Mutating a nanobody against a Streptomyces DUF6299 family protein

Target, a DUF6299 family protein from Streptomyces: MSAAPTGTVSTDGTVTVFGAYRCSPSSGPGPVFVASSVRVGEVRHGIGGTPATCDGVEHTWVNQDKLVLGAPVAPGPAEVEATLVHLDTGSGLPMPSIIATNRHEIELRPAKG

Starting nanobody, numbered sequentially rather than by an antibody scheme: EVQLVESGGGLVQPGRSLTLSCAASGFTSDNNNGGWYRQAPGKQRELVAAIVEEGTYEIDSVRGRFTISRDNAKNSIYLQMNSLRPEDTALYYCARWVINVRRGTIYLYWGQGTQVTVSS

The predicted pose of the binder on its target:
Amino acid sequence: MSAAPTGTVSTDGTVTVFGAYRCSPSSGPGPVFVASSVRVGEVRHGIGGTPATCDGVEHTWVNQDKLVLGAPVAPGPAEVEATLVHLDTGSGLPMPSIIATNRHEIELRPAKG
Amino acid sequence: EVQLVESGGGLVQPGRSLTLSCAASGFTSDNNNGGWYRQAPGKQRELVAAIVEEGTYEIDSVRGRFTISRDNAKNSIYLQMNSLRPEDTALYYCARWVINVRRGTIYLYWGQGTQVTVSS
């Protein structure tokens, strides 16, 4: 999976990050989610979680959240972490597991609006 | 220290509603992911519903009747249970999980459970 080298932050504190992923149907039964976060300075902010489609085909993901806790997030350098998380419902006690991750530096740019 | 406190269980008649709450303290991140599990007498613990930020999942037997939600300001997740049936009787556990990308692991935390009993 991947995250784009840029994201956006609006004046109201809404952060948007996006990228691409691929996962196999053989991951098993149960939902898969694209979870993401950004770190600005020393503070990590969770940025939404969206359902993933695991059919072996590459798909885009877009996660967006309004950050209301902590200091306001300004445009500038950040670190994105993106994770495919599977809740395996096929055996035993369904537990979350990591299918794929990506972590790298991005630039948060001002959003139109 | 992470602590999870469940509340909202009780004894109710079939067809009634309950709201379970799970408040968390001691987390160092605002990544709030978790779920509700249940264990009926003589059965294995099973997932009921899960939430990953805005993404939700409910198992088929409760879909349309149970809804998971969250309130990040209160660091809490909820399970709204409507149209309760005797087969929903179980000990309901809150679980919360923290994704650690650097270590490639998920840390899992459990509450003590809250009893839901649906009986005439």
């Amino acid at each position: 999976m991947s995250a784009a080298p840029t994201g956006t932050v609006s004046t109201d504190g809404t952060v948007t990050v996006f990228g691409a992923y691929r996962c196999s149907p053989s991951s098993g039964p149960g939902p898969v989610f694209v979870a993401s976060s950004v770190r600005v300075g020393e503070v990590r902010h969770g940025i939404g979680g969206t359902p993933a489609t695991c059919d072996g085909v590459e798909h885009t993901w877009v996660n967006q959240d309004k950050l209301v806790l902590g200091a306001p997030v300004a445009p500038g350098p950040a670190e994105v972490e993106a994770t495919l998380v599977h809740l395996d419902t096929g055996s035993g006690l369904p537990m979350p597991s990591i299918i794929a991750t990506n972590r790298h530096e991005i630039e948060l740019r001002p959003a139109k609006g | 220290e992470v602590q999870l406190v469940e509340s909202g269980g009780g004894l109710v008649q079939p067809g009634r509603s309950l709201t379970l709450s799970c408040a968390a303290s001691g987390f160092t991140s605002d990544n709030n992911n978790g779920g509700w599990y249940r264990q009926a007498p003589g059965k294995q613990r099973e997932l009921v519903a899960a939430i990953v930020e805005e993404g939700t999942y409910e198992i088929d037997s409760v879909r349309g009747r149970f809804t998971i939600s969250r309130d990040n300001a209160k660091n809490s997740i909820y399970l709204q249970m409507n149209s309760l049936r005797p087969e929903d009787t179980a000990l309901y556990y809150c679980a919360r999980w923290v994704i650690n990308v650097r270590r490639g692991t998920i840390y899992l935390y459990w509450g003590q459970g809250t009893q839901v009993t649906v009986s005439s």

All structures and binding outcomes here are computed, not measured.

Let's talk about Glu54Ala + Tyr57Asp. The pair is predicted to hurt binding. In the starting binder, Glu54 sits near the like-charged target Asp65, and Tyr57 rests against target Pro31 and Thr89. The mutant has no reliable placement, so contacts cannot separate these CDR2 mutations. The start remains the working design.

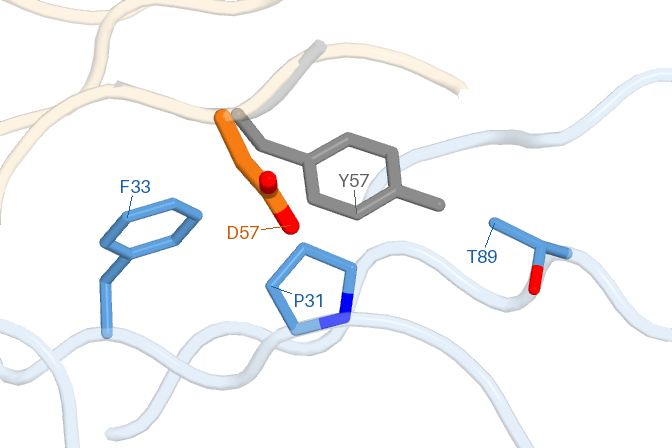
Tyr57Asp overlaid on the earlier pose, with the old side chain gray, the new one orange, and target Pro31, Phe33 and Thr89 blue. Only one of the repeated predictions is pictured each time, with dashes for its possible hydrogen bonds; the text counts only contacts that most of the models share.

Ser29Gln + Asp30Ser + Gly55Ala on the target: a predicted improvement. In CDR1, Gln29 reaches target Arg44, where serine had no stable contact. Binder Asp30 hydrogen-bonded to the backbone of target Gly46; Ser30 pairs its backbone with both Arg44 and Gly46. In CDR2, Gly55 made a backbone hydrogen bond to target Gly49, whereas Ala55 nestles against target Phe33, Thr50 and Pro51, a largely nonpolar spot suited to a methyl group. Binder Arg70 also gains a salt bridge to target Asp65. No single mutation can take the credit, and all three enter the working design.

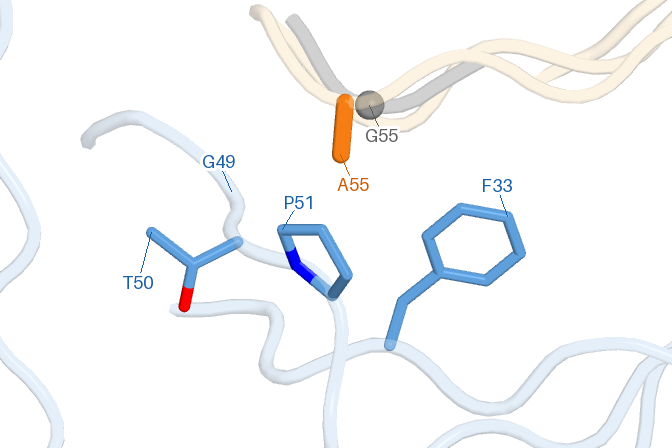
Gly55Ala with target Phe33, Gly49, Thr50 and Pro51.

Once Gly104Leu is in the sequence, affinity is expected to be about unchanged. The CDR3 glycine grazes target Ile98, and leucine only skims Ile98 and Thr101, probably burying little of its added surface. Gly104 stays.

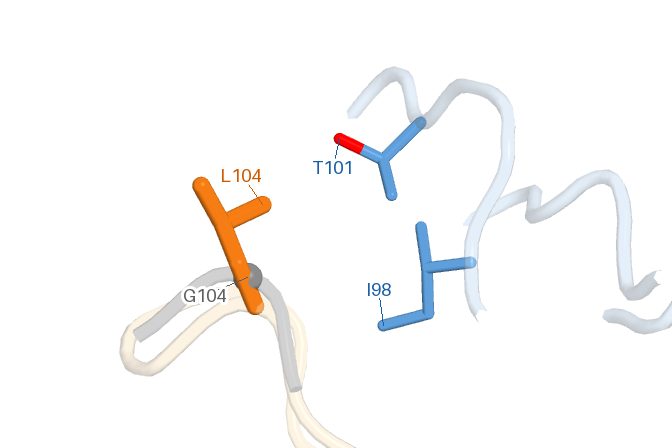
Gly104Leu with target Ile98 and Thr101.

Following Tyr57Val, the binder is predicted to bind about as strongly as before. The pose shifts, with valine meeting target Met95 instead of tyrosine's partners, Pro31 and Thr89. The ring seems dispensable in this other arrangement, but the working design keeps it.

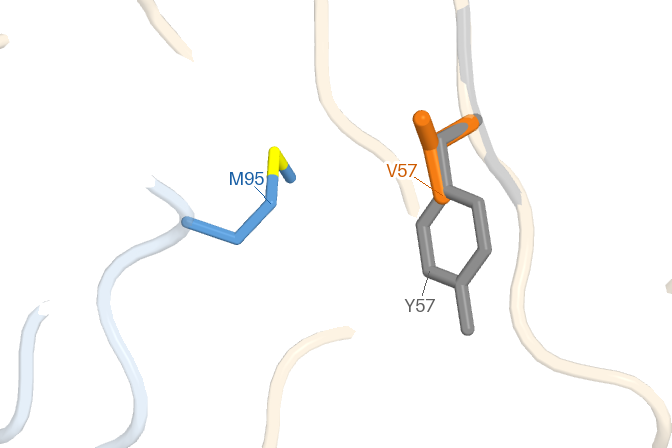
Tyr57Val with target Met95, the old binder overlaid on the new pose.

Let's talk about Ser30Asp + Glu53Asp + Ile106Asn. The set badly hurts predicted binding, and no dependable pose emerges. In the working design, Ser30 pairs with the target backbone, Glu53 lies against target Gly48 and Gly49 near Asp65, and Ile106 of CDR3 covers target Val85, Pro96, Ser97 and Ile98. A polar amide may suit that greasy patch poorly, though its effect is not isolated. All three are dropped.

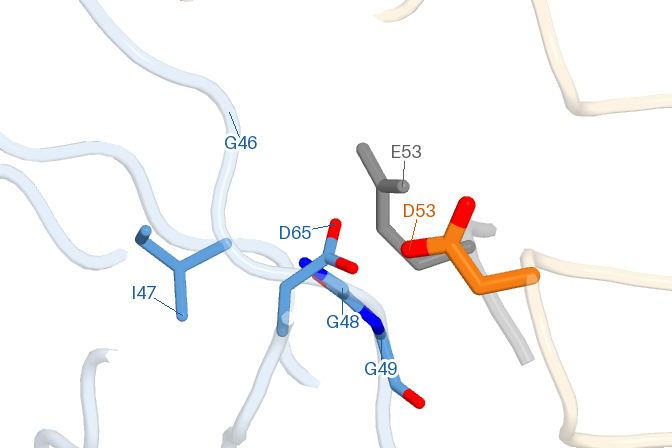
Glu53Asp with target Gly46, Ile47, Gly48, Gly49 and Asp65.

Gln29Phe + Ala55Asn on the target: a predicted impairment. The binder sits differently. Its Phe29 has no lasting partner in place of target Arg44, and Asn55 merely brushes target Leu93, leaving the Phe33, Thr50 and Pro51 site that alanine occupied. Either loss could matter, and neither mutation is kept.

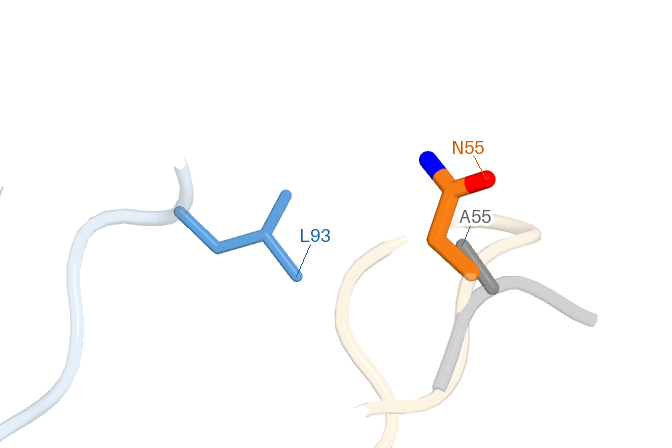
Ala55Asn with target Leu93, the old binder overlaid on the new pose.

Once Ser30Thr is in the sequence, computed affinity is about the same. Serine's backbone hydrogen bonds to target Arg44 and Gly46 give way to threonine's contact with target Leu69, perhaps an even trade. The working design retains Ser30.

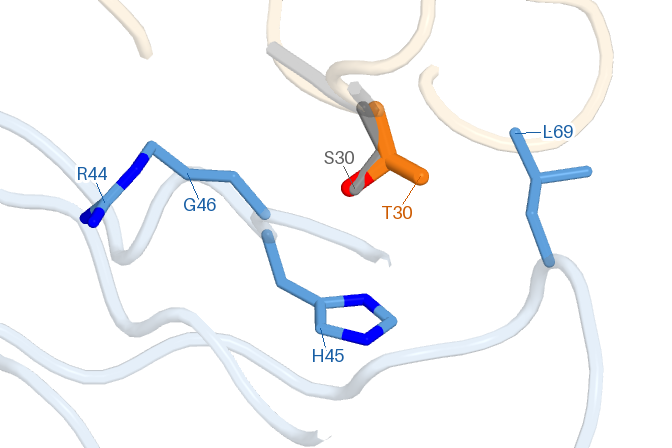
Ser30Thr with target Arg44, His45, Gly46 and Leu69.

Following Ala50Phe, the binder is predicted to bind far more weakly. This CDR2 alanine only just reaches target Leu87, and the mutant cannot be placed with confidence. A light contact need not mean spare room, and the ring plausibly crowds the interface or the binder itself. Ala50 stays.

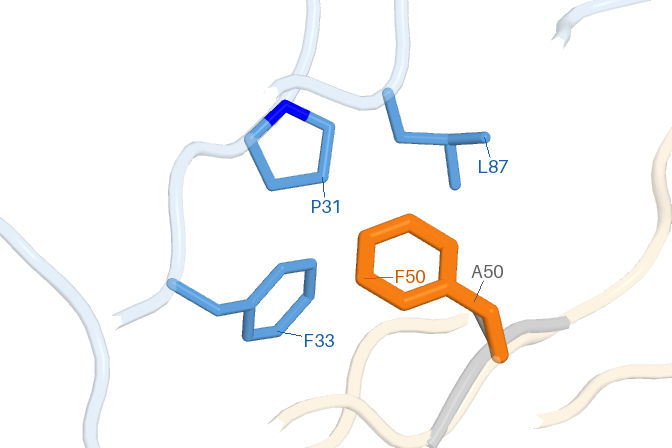
Ala50Phe overlaid on the earlier pose, with target Pro31, Phe33 and Leu87.

Let's talk about Gln29Phe + Ser30Asp + Val52Ile. Together they hurt modelled binding. Binder position 29 again lets go of target Arg44, while Asp30 touches that arginine without serine's backbone pairing. In CDR2, Val52 contacted target Phe33 and Ala35; isoleucine keeps Phe33 but exchanges Ala35 for Val85. The salt bridge from binder Arg70 to target Asp65 is among the losses elsewhere. The cause cannot be narrowed to one mutation, and the mutant is set aside.

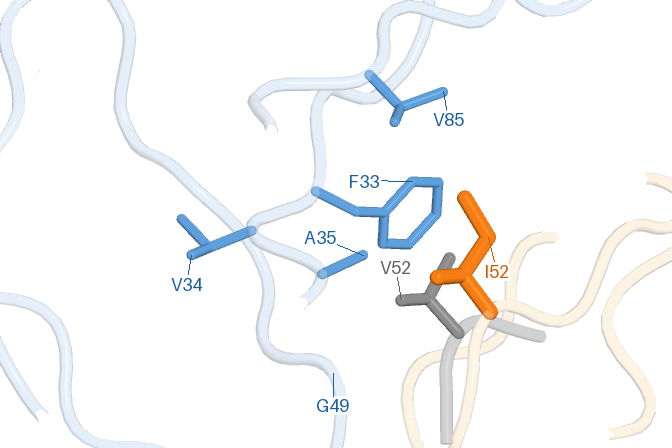
Val52Ile with target Phe33, Ala35 and Val85.

Trp97Tyr on the target: a large predicted impairment. The CDR3 tryptophan lies against target Leu87 and Pro96, and the mutant yields no trustworthy pose. A smaller ring bearing a hydroxyl may cover this nonpolar surface poorly or give the loop less support. Trp97 is retained.

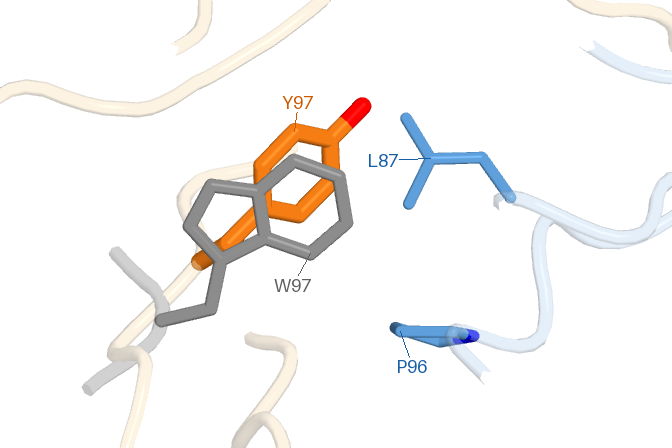
Trp97Tyr with target Leu87 and Pro96.

Once Val52Gln is in the sequence, predicted affinity is much lower. Valine fits against target Phe33 and Ala35, while the mutant's placement is uncertain. Neither target side chain can hydrogen-bond to an amide, so burying glutamine there is probably costly. The working design is unchanged.

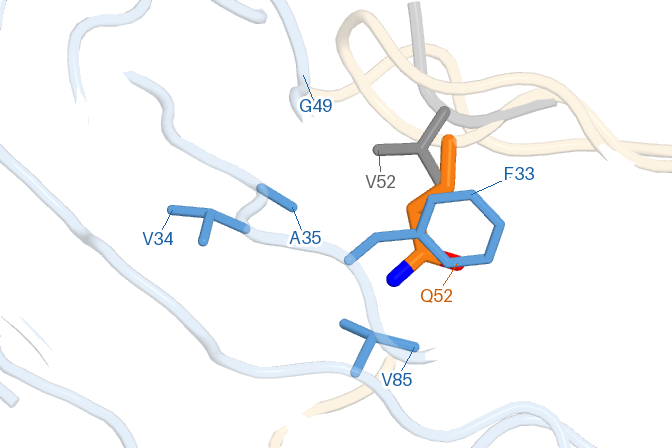
Val52Gln overlaid on the earlier pose, with target Phe33, Ala35 and Val85.

Following Val52Leu + Arg102Leu, the binder is expected to bind more weakly. Its Leu52 still meets target Phe33 and Ala35, and Leu102 in CDR3 still touches target Arg103, now without a like charge. These contacts do not explain the decline, although binder Leu108 slips off target Pro96. Both mutations are dropped.

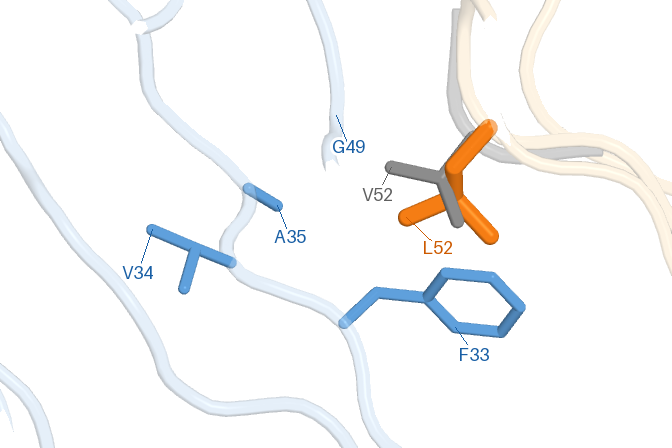
Val52Leu with target Phe33, Val34, Ala35 and Gly49.

Let's talk about Ile99Arg. It severely hurts predicted binding. The CDR3 isoleucine leans on target Thr83, and with arginine no convincing complex forms. Despite the nearby acidic target Glu81, the site seems to prefer a compact hydrophobic group to a long charged one. Ile99 stays.

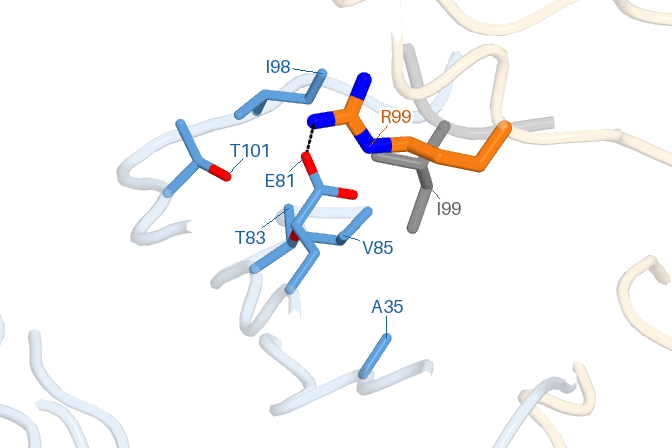
Ile99Arg with target Ala35, Glu81, Thr83 and Val85.

Glu54Asp + Leu108His on the target: a predicted improvement. The shorter Asp54 no longer holds its charge close to target Asp65 and lightly touches target Gly49 and Gln64. His108 in CDR3 keeps leucine's contacts with target Met95 and Pro96. Binder Ser30 adds a hydrogen bond to target Gly46 and binder Tyr37 reaches Met95, while binder Trp97 and Ile106 lose target Leu87 and Val85, respectively. Reduced repulsion is a plausible reason, but neither mutation is tested alone. Both join the working design.

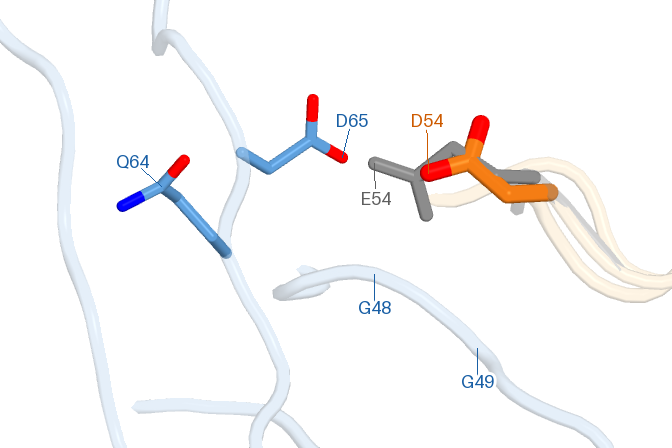
Glu54Asp with target Gly48, Gly49, Gln64 and Asp65.

Once Gly104Ser is in the sequence, expected affinity is essentially unchanged. Serine, like glycine, makes only glancing contact with target Ile98. As with leucine, this suggests a tolerant position at the interface edge. Glycine is kept.

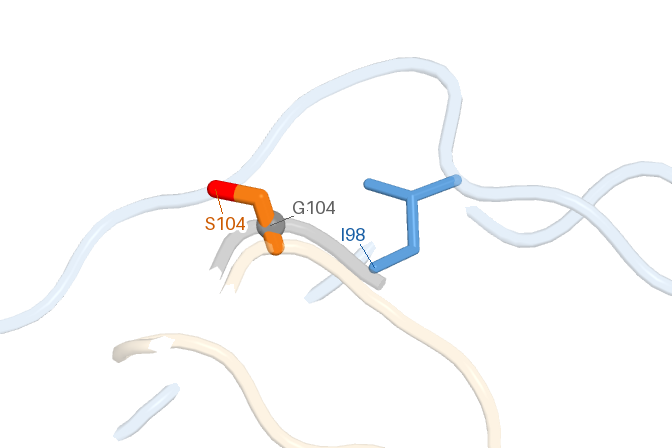
Gly104Ser with target Ile98.

Following Glu53Gly, the binder is predicted to bind far more strongly. Glutamate pressed against target Gly48 and Gly49 but carried its charge near target Asp65. Glycine hardly contacts that loop, and binder Asn32 now settles against target Gly46 and hydrogen-bonds to the backbone of Gly46 and Gly48. Removing the side chain probably relieves repulsion and lets CDR1 approach, outweighing a lost contact between binder Trp110 and target Leu93. The mutation is kept.

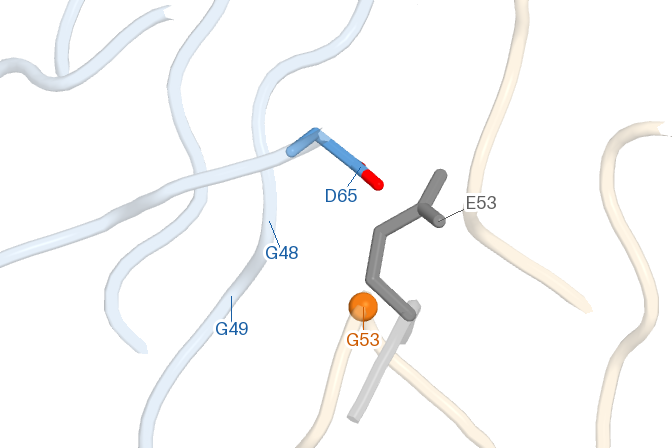
Glu53Gly with target Gly48, Gly49 and Asp65.

The best design carries Ser29Gln + Asp30Ser + Glu53Gly + Glu54Asp + Gly55Ala + Leu108His. Its interface is confidently modelled, and its predicted binding is far better than that of the start.

Final sequence: EVQLVESGGGLVQPGRSLTLSCAASGFTQSNNNGGWYRQAPGKQRELVAAIVGDATYEIDSVRGRFTISRDNAKNSIYLQMNSLRPEDTALYYCARWVINVRRGTIYHYWGQGTQVTVSS

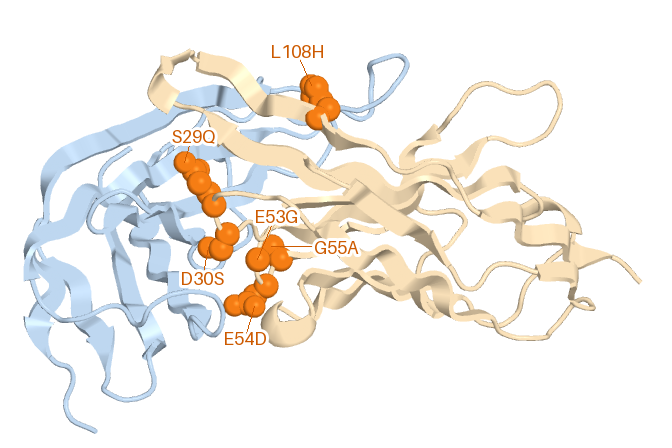
The whole final complex, with the target pale blue, the binder pale orange, and side chains that differ from the start as orange spheres.

The predictions favor a binder that covers this target's nonpolar surface with closely fitted side chains. That means Val52 and Ala55 around target Phe33, Ile99 on target Thr83, and Trp97 and Ile106 around target Pro96. The binder's framework residues Tyr37, Arg45, Leu47 and Trp110, together with His108, hold the target loop from Leu93 to Met95.

Along the exposed target backbone from Arg44 to Gly49, the predictions favor small residues and hydrogen bonds, with binder Ser30, Asn32, Asp54 and Ala55 supplying the bonds and Gly53 apparently making room. Target Asp65 is met by positive or neutral polar partners, binder Arg70, Asn32 and Asn72, and designs fare better without long acidic side chains nearby. Binder position 104 offers no evident gain. The changes to avoid are a bulky ring at 50, a polar amide at 52, tyrosine in place of tryptophan at 97, and a long positive side chain at 99.